# Substitutions in a minibinder against a Neisseriaceae N-acetyltransferase domain-containing protein

The target is an N-acetyltransferase domain-containing protein from Neisseriaceae.

Target sequence: MSLLTLLRPATVQDCKDIFKVHLHSVQYTCILSYNEHALKVWEGLLNTESYLPTISDPDKALWVAEYKGNIQGFFQIDCQEAQLDALYVHPLFHNLGLGTALLHQAETIAHKSGLSFLKLYASLNSVPFYLLNRYESLGSAVLQLDPSIKIKCELMRKHL

Starting minibinder: MSRRRRRMRALLRMDIRWLLSDGFSAEEVLDILRQNARFFARRFGFDSEEEFLEFVERFLRRVS

Here is the predicted structure of the unmutated complex.
Amino acid sequence: MSLLTLLRPATVQDCKDIFKVHLHSVQYTCILSYNEHALKVWEGLLNTESYLPTISDPDKALWVAEYKGNIQGFFQIDCQEAQLDALYVHPLFHNLGLGTALLHQAETIAHKSGLSFLKLYASLNSVPFYLLNRYESLGSAVLQLDPSIKIKCELMRKHL
Amino acid sequence: MSRRRRRMRALLRMDIRWLLSDGFSAEEVLDILRQNARFFARRFGFDSEEEFLEFVERFLRRVS
């Protein structure tokens, strides 16, 4: 990780940049692991305002990773559910350590909030990343994106 | 060229355009992609790092 990287809590001014990272990540995820129909449905669920509830919720956290002053990654964690709800890095910034840095920060927050574990629903393309970071698979799961589409994922957990 | 490779290359072009619109220079974009050229060449369906970087440089000249 270079000196050009900064992790910080998100502000309401970050929502457009978070949305961009999120949308681009979903596009790559669907091409790599799913299909065009899943892509259309999933990207239709995203909007710039969907992050505001997480930013303001004391039981949740949304953090961003800046690279050279621009947001290129983020995570959302729900400490009440012991769950990493989202972790995405802009596809062209993969393999630069941003994802691992974001994950470690999320784990630090979860640990400090009293959690003994952190769970997540991994998209199929992300499973190797979480395995490398010592998450264990609890088996296949399904996420219902809307009434017409569900995607296969992996339920994973790490003891903190 | 396969349909999947064509779609991935379209995404690559779109993401480069977005980085430029975010204020990255052509040189900065190239430097970021060069750091992991092997990884990206495989991801985007290029036969070599050289082919990948040539594609990126050519596209950057066109849109920058």
């Amino acid at each position: 990780m270079s000196l050009l990287t900064l992790l910080r809590p998100a502000t309401v001014q970050d929502c457009k940049d978070i949305f961009k990272v999120h949308l681009h990540s979903v596009q790559y995820t669907c091409i790599l692991s799913y299909n065009e129909h899943a892509l259309k449905v999933w990207e239709g669920l995203l909007n710039t305002e969907s992050y505001l509830p997480t930013i303001s919720d004391p039981d949740k956290a949304l953090w961003v990773a800046e690279y050279k002053g621009n947001i290129q990654g983020f995570f959302q964690i729900d400490c009440q559910e012991a769950q990493l709800d989202a972790l995405y890095v802009h596809p062209l910034f993969h393999n630069l350590g941003l994802g691992t840095a974001l994950l470690h920060q999320a784990e630090t927050i979860a640990h400090k909030s009293g959690l003994s574990f952190l769970k997540l629903y991994a998209s199929l393309n992300s499973v190797p990343f979480y395995l490398l970071n010592r998450y264990e698979s609890l088996g296949s799961a399904v996420l219902q994106l809307d009434p017409s589409i569900k995607i296969k994922c992996e339920l994973m957990r790490k003891h903190l | 060229m396969s349909r999947r490779r064509r779609r991935m290359r379209a995404l690559l072009r779109m993401d480069i355009r977005w980085l430029l619109s975010d204020g990255f220079s052509a040189e900065e974009v190239l430097d970021i992609l060069r750091q992991n050229a092997r990884f990206f060449a495989r991801r985007f369906g290029f036969d070599s790092e050289e082919e990948f970087l040539e594609f990126v440089e050519r596209f950057l000249r066109r849109v920058s």

All structures and binding changes below are computed predictions, and none is a measurement.

## 1. D15N

D15N is predicted to leave binding about the same as in the starting design, which remains the reference. Asp15, in the binder's first helix, hydrogen-bonds to target His24 and lies against His90 and Leu92. Asn15 gives up that bond and touches target Pro91 and Leu92, while binder Leu19 picks up the His90 contact. The negative charge appears dispensable.

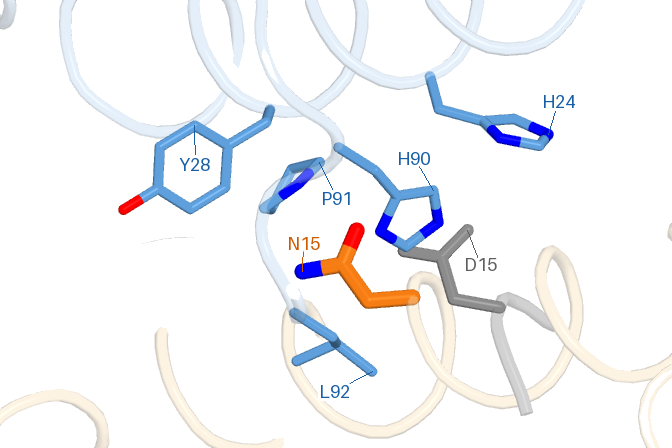
D15N near target His24, His90, Pro91 and Leu92, with the old side chain in gray, the new one in orange and target residues in blue. Each close-up shows one of several predicted models, with close polar atoms joined by dashes; a bond that most other predictions lack is treated as absent in the text.

## 2. D15F

Predicted affinity falls sharply with D15F, and the mutant is dropped. It cannot be placed reliably on the target, so its contacts are unknown. A rigid aromatic ring may be too bulky for the space that Asp15 occupies beside target His24, His90 and Leu92.

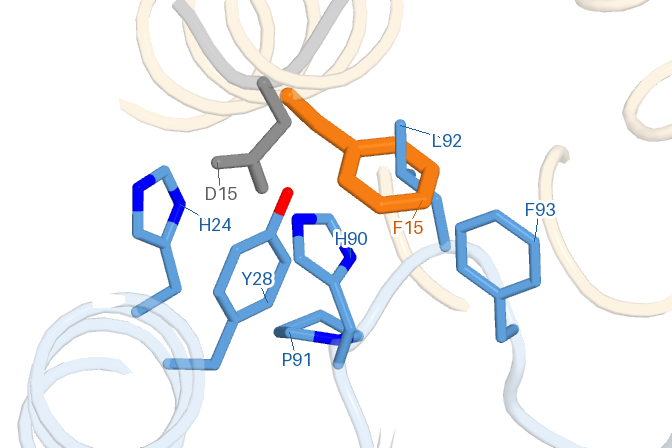
D15F overlaid on the reference pose, among target His24, Tyr28, His90 and Leu92.

## 3. F44W

F44W is predicted to weaken binding. Phe44, in the binder's second helix, rests against target Tyr28 and Leu92, whereas Trp44 keeps only Leu92. The larger indole seems to fit this hydrophobic patch less well in these surroundings, and Phe44 stays.

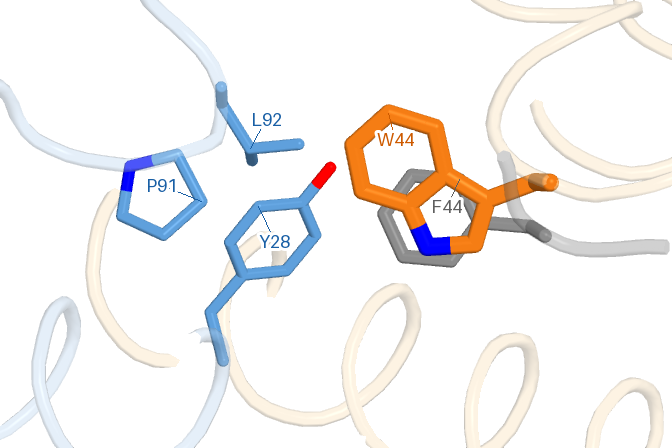
F44W beside target Tyr28, Pro91 and Leu92.

## 4. N36R

N36R is predicted to be tolerated, without improving on the reference. Asn36 in the second helix hydrogen-bonds to target Asn95. Arginine instead bonds to the backbone of target Leu92 and His94 and touches Leu96. Meanwhile, binder Ile32 loses target Phe93 and binder Phe39 loses target His94, so gains and losses may cancel. Asn36 is retained.

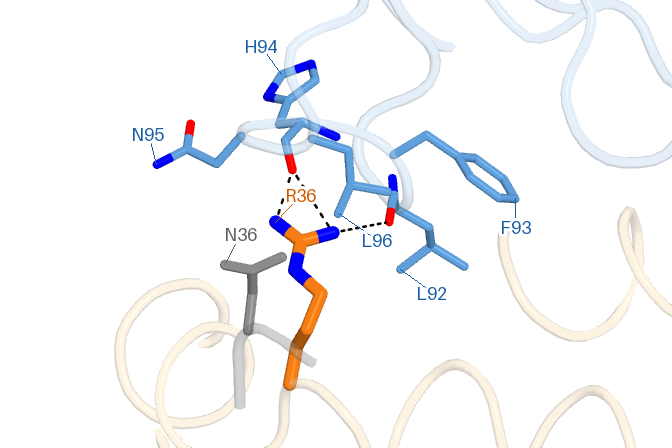
N36R alongside the target segment from Leu92 to Leu96.

## 5. D22Q

With D22Q, the modelled interaction gets much stronger. Asp22, at the end of the first helix, forms a salt bridge with target Lys20. Gln22 exchanges this for contact with target Asn70 and a hydrogen bond to Gln72. Binder Trp18 now also reaches Gln72, and binder Phe24 meets target Tyr67 and Lys68.

The longer, neutral amide probably helps this end of the binder settle against the target's strands, which would be worth more than the lost ion pair. This mutant becomes the reference.

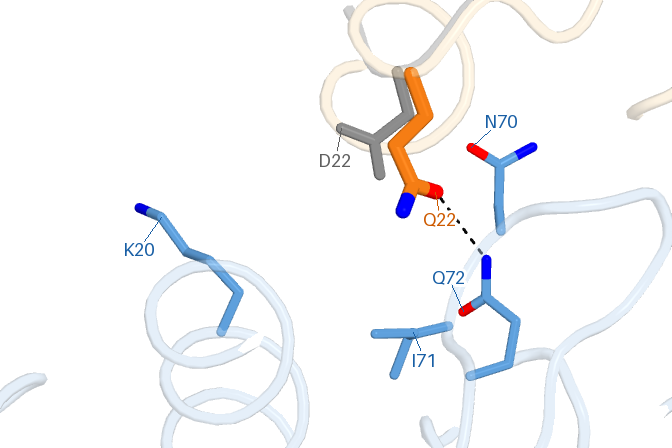
D22Q with target Lys20, Asn70, Ile71 and Gln72.

## 6. F39Y

F39Y is predicted to destabilize the complex and is not kept. Like Phe39, the tyrosine extends from the second helix onto target His94 and Asn95, and it adds a hydrogen bond to His94. Elsewhere, binder Met8 gains target Leu32, while binder Leu12 loses target Leu92. The new bond may not repay that loss and the cost of stripping water from a hydroxyl group.

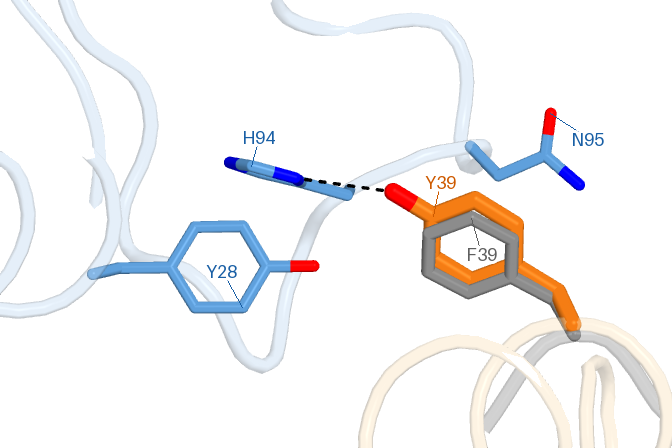
F39Y near target Tyr28, His94 and Asn95.

## 7. L12E + F39L

L12E + F39L is predicted to be severely damaging, so the reference stands. Before the change, Leu12 in the first helix touches target Leu92, and binder Phe39 covers target His94 and Asn95. The mutant yields no dependable bound arrangement. A carboxylate beside hydrophobic Leu92 is a plausible cause, but neither substitution is tested alone.

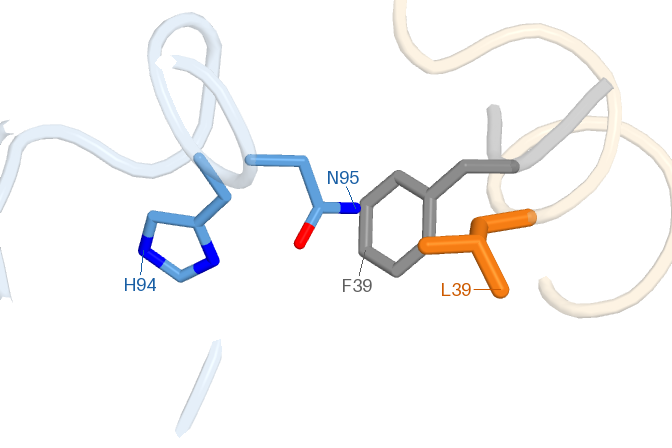
The F39L substitution of the double mutant, with target His94 and Asn95.

## 8. R7E

Predicted affinity falls with R7E. Arg7, early in the first helix, leans on target Ile31 and forms a salt bridge with Glu36. Glutamate loses both interactions and brings a negative charge close to Glu36. Repulsion is the likely penalty, and Arg7 stays.

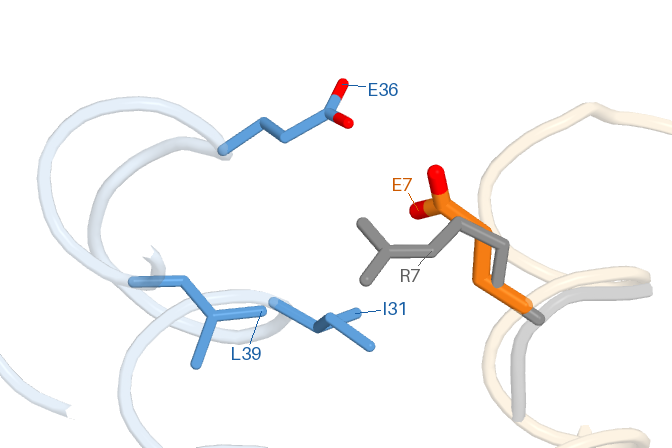
R7E facing target Ile31, Glu36 and Leu39.

## 9. R4Q + F24L

R4Q + F24L makes the modelled interaction much weaker and is discarded. Arg4 in the first helix only grazes target Ile31 and Leu32, while Gln4 sits against Ile31 and bonds to its backbone. In the binder's loop, Phe24 contacts target Tyr67, Lys68 and Asn70, but Leu24 keeps just a faint touch on Asn70. The salt bridge from binder Glu28 to target Lys68 also disappears. The losses around the loop look like the cause, although the two substitutions cannot be separated.

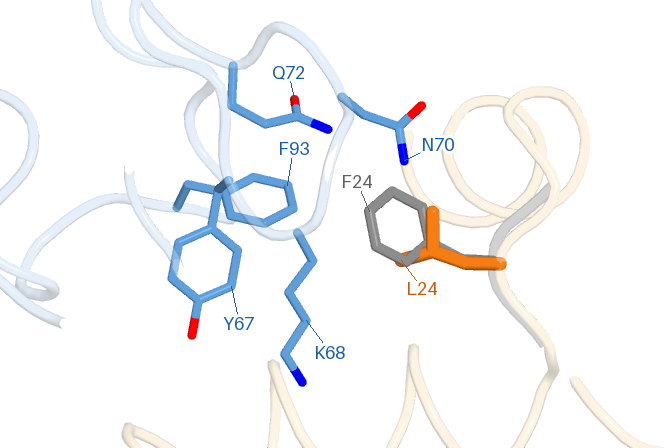
F24L near target Tyr67, Lys68, Asn70 and Phe93.

## 10. W18Y + F24Y

W18Y + F24Y is predicted to strengthen binding. In the first helix, Tyr18 keeps the tryptophan's contacts with target Lys20, His24 and His90 but lets go of Gln72. In the loop, Phe24 lies against target Tyr67, Lys68 and Asn70. Its replacement, Tyr24, hydrogen-bonds to target Asn70, Gln72 and the Tyr67 backbone, and rests on Asn70 and Phe93. Binder Met8 also gains target Leu32.

A ring bearing a hydroxyl seems well suited to this mix of aromatic and amide groups, though the gain belongs to the pair. Both substitutions enter the reference.

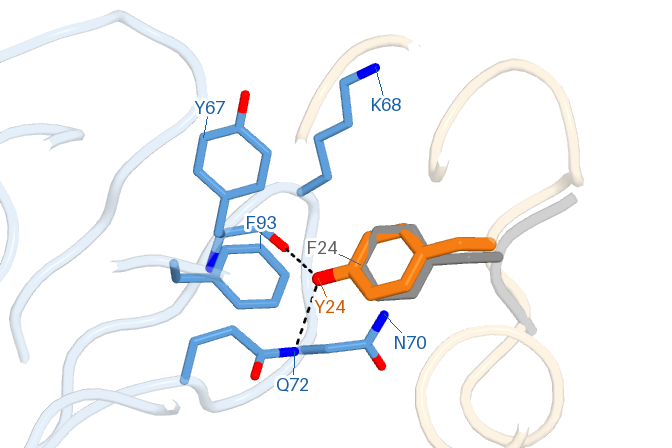
F24Y among target Tyr67, Asn70, Gln72 and Phe93.

## 11. F40Q

Predicted affinity rises with F40Q. Phe40 in the second helix makes a hydrophobic contact with target Leu92, whereas Gln40 hydrogen-bonds to the backbone of Pro91 and Leu92. Binder Asn36 shifts a backbone bond from target Asn95 to Leu92, and binder Asp15 and Tyr24 gain packing against target Tyr28 and Tyr67, respectively. Binder Leu12 and Gln35 lose their respective contacts with target Leu92 and Leu96.

Satisfying the polar backbone of this target loop apparently outweighs the lost packing. The mutant is the new reference.

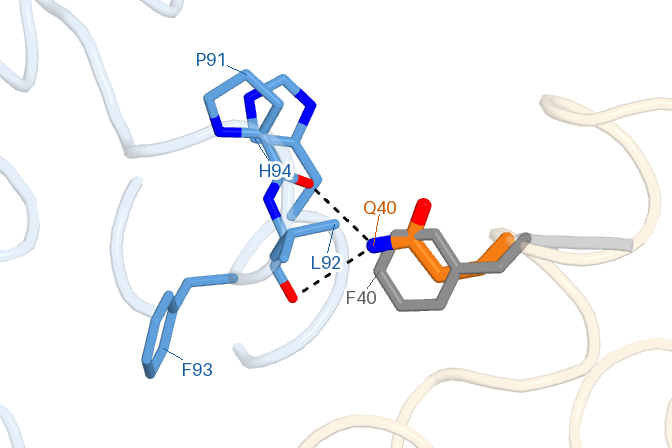
F40Q beside target Pro91, Leu92, Phe93 and His94.

## 12. L11G

L11G is predicted to weaken binding. Leu11 in the first helix spans target Gln27, Tyr28 and Ile31, while glycine hardly reaches Tyr28. Binder Asp15 loses its hydrogen bond to Tyr28, binder Arg43 its packing there, and binder Met8 its contact with target Leu32, although binder Gln40 gains packing on target Leu92. Removing the side chain probably leaves a hydrophobic gap and may loosen the helix. Leu11 is retained.

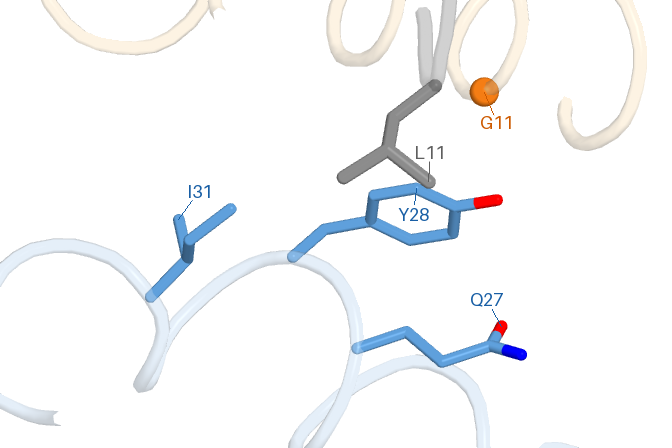
L11G opposite target Gln27, Tyr28 and Ile31.

## 13. L19F + N36R

L19F + N36R is predicted to destabilize the complex greatly and is rejected. Leu19 in the first helix touches target Leu92 and Phe93, and Phe19 adds His90, which binder Tyr18 loses. Arg36 lies against target Asn95 and Leu96 but lacks the bonds that Asn36 makes to the Leu92 and His94 backbone. Several neighbouring contacts also shift.

N36R alone appears neutral in mutant 4, which casts suspicion on crowding by Phe19. However, Asn36 has different partners in the present reference, so either substitution could be responsible.

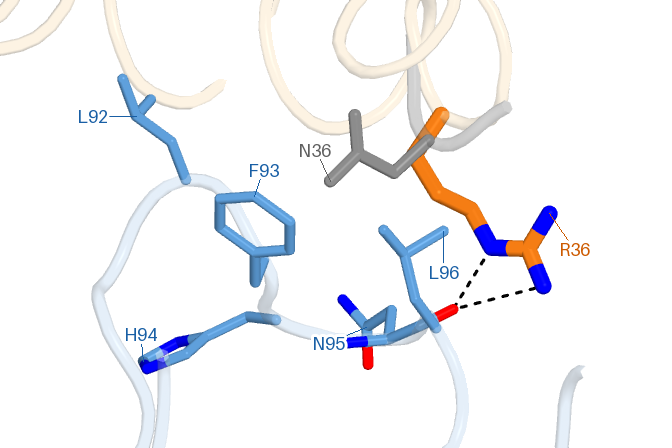
The N36R substitution of the double mutant, with target Leu92, His94, Asn95 and Leu96.

## 14. D15L

D15L leaves predicted affinity essentially level. Leucine cannot make the aspartate's hydrogen bonds to target His24 and Tyr28, but it nestles against His24, His90, Pro91 and Leu92. Binder Met14 gains target His24, while binder Arg43 loses target Tyr28 and Pro91. Hydrophobic contact seems able to stand in for the polar bonds, which suggests that bulk is the trouble with Phe15. The reference keeps Asp15.

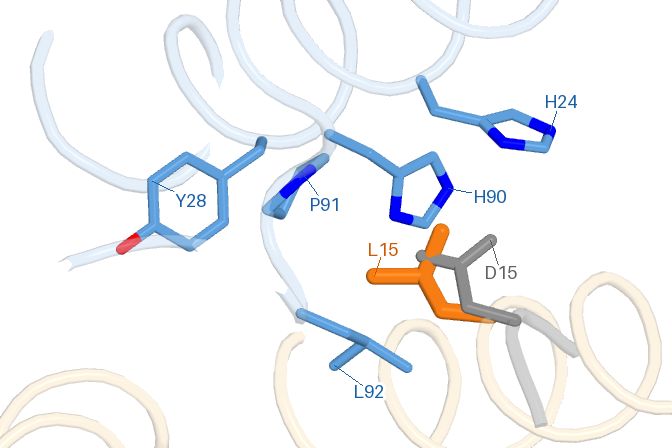
D15L surrounded by target His24, Tyr28, His90, Pro91 and Leu92.

## 15. F44W

On the current reference, F44W is predicted to be tolerated, with no advantage, and is not adopted. Trp44 keeps both of the phenylalanine's partners, target Tyr28 and Leu92. Binder Arg3, Arg4 and Gln22 gain polar contacts, while binder Met8 loses packing and Asp15 loses its bond to target His24. Retaining Tyr28 may explain the difference from mutant 3, a reminder that a substitution's effect depends on the surrounding sequence.

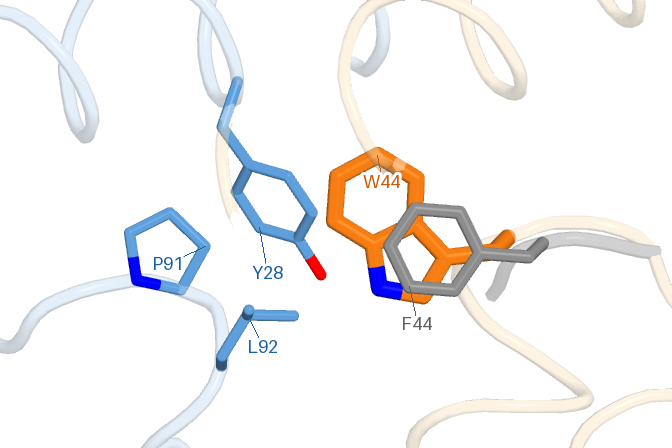
F44W with target Tyr28, Pro91 and Leu92.

## 16. R7K

The modelled interaction hardly changes with R7K. Lysine preserves the salt bridge to target Glu36 but loses the contact with Ile31, and binder Arg3 also pairs with Glu36. Either positive side chain appears adequate, and the reference is unchanged.

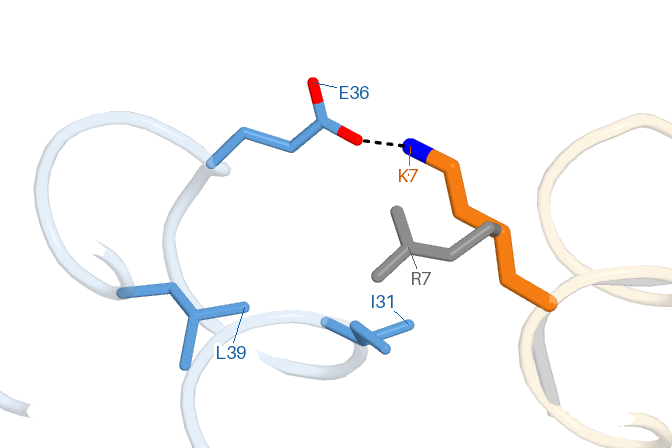
R7K near target Ile31, Glu36 and Leu39.

## 17. R7L + Y24M

R7L + Y24M has little effect on predicted affinity and is not carried forward. Leu7 keeps target Ile31 and gives up the salt bridge to Glu36, which binder Arg3 takes over, perhaps in compensation. Met24 touches only target Phe93, losing the tyrosine's bonds to Tyr67, Asn70 and Gln72. The contacts do not explain why that loss costs so little.

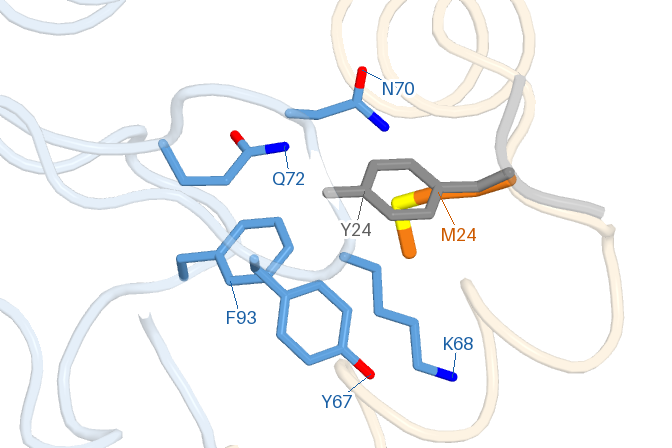
Y24M beside target Tyr67, Asn70, Gln72 and Phe93.

## 18. Y18D + N36L

Y18D + N36L is predicted to be damaging, and the reference stands. Asp18 trades the ring's contacts with target Lys20, His24 and His90 for a salt bridge to Lys20. Leu36 touches target Leu92 but cannot supply the asparagine's bonds to the Leu92 and His94 backbone. Among other shifts, binder Gln40 loses its bond to target Pro91 and gains one to Asn95. Lost aromatic packing, lost backbone bonds or both could account for the decline.

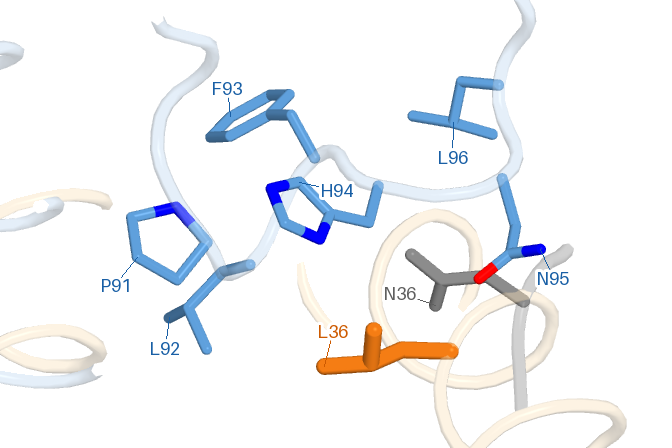
N36L alongside the target segment from Pro91 to Leu96.

## 19. F39T

Predicted binding holds steady with F39T. Phe39 covers target His94 and Asn95, while the smaller threonine touches only Asn95 and hydrogen-bonds to it. Binder Gln40 adds packing against target Leu92. An aromatic ring seems unnecessary here, but with no gain, Phe39 stays.

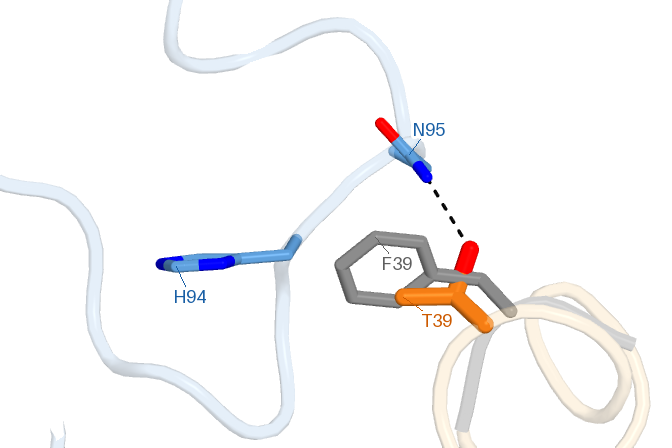
F39T next to target His94 and Asn95.

## The best design

The best design overall is mutant 11, which carries W18Y + D22Q + F24Y + F40Q and is predicted, with a confidently modelled interface, to bind much more strongly than the starting minibinder.

Final sequence: MSRRRRRMRALLRMDIRYLLSQGYSAEEVLDILRQNARFQARRFGFDSEEEFLEFVERFLRRVS

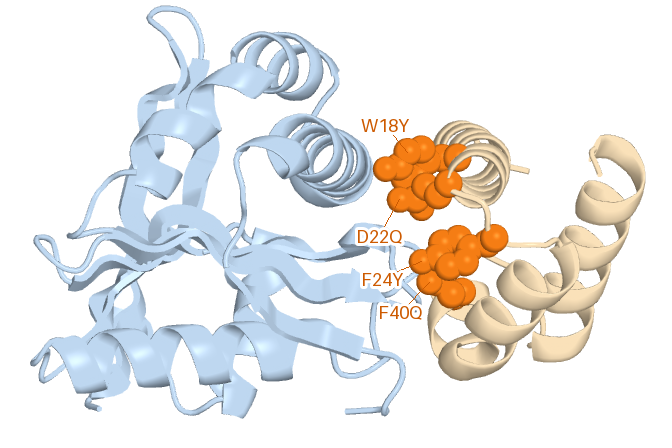
The whole final complex, with the target in pale blue, the binder in pale orange and side chains that differ from the start as orange spheres.

## What this target wants from a binder

The predictions favor hydrophobic packing combined with neutral hydrogen-bonding side chains. Binder Met8, Leu11 and Phe44 cover the patch around target Tyr28, while binder Leu19, Ile32 and Leu33 cover target Leu92 and Phe93. Along the backbone of that same target loop, the favored groups are amides, binder Asn36 and Gln40, with Arg43 bonding nearby.

Facing target Asn70 and Gln72, glutamine at binder position 22 gives the largest predicted gain, despite giving up a salt bridge to target Lys20. Tyrosines at binder positions 18 and 24 are favored as a pair, although the hydrogen bonds of Tyr24 do not appear essential.

Other binder positions are more permissive. Position 7 accepts arginine or lysine, and leucine in a double mutant. Position 15 accepts aspartate, asparagine or leucine, and position 39 phenylalanine or threonine. Tryptophan at 44 is neutral at best.

The predictions argue against a negative charge at binder position 7, glycine at 11, phenylalanine at 15 and tyrosine at 39. They also disfavor L12E + F39L, R4Q + F24L, L19F + N36R and Y18D + N36L, though the share of each substitution in those pairs is unresolved.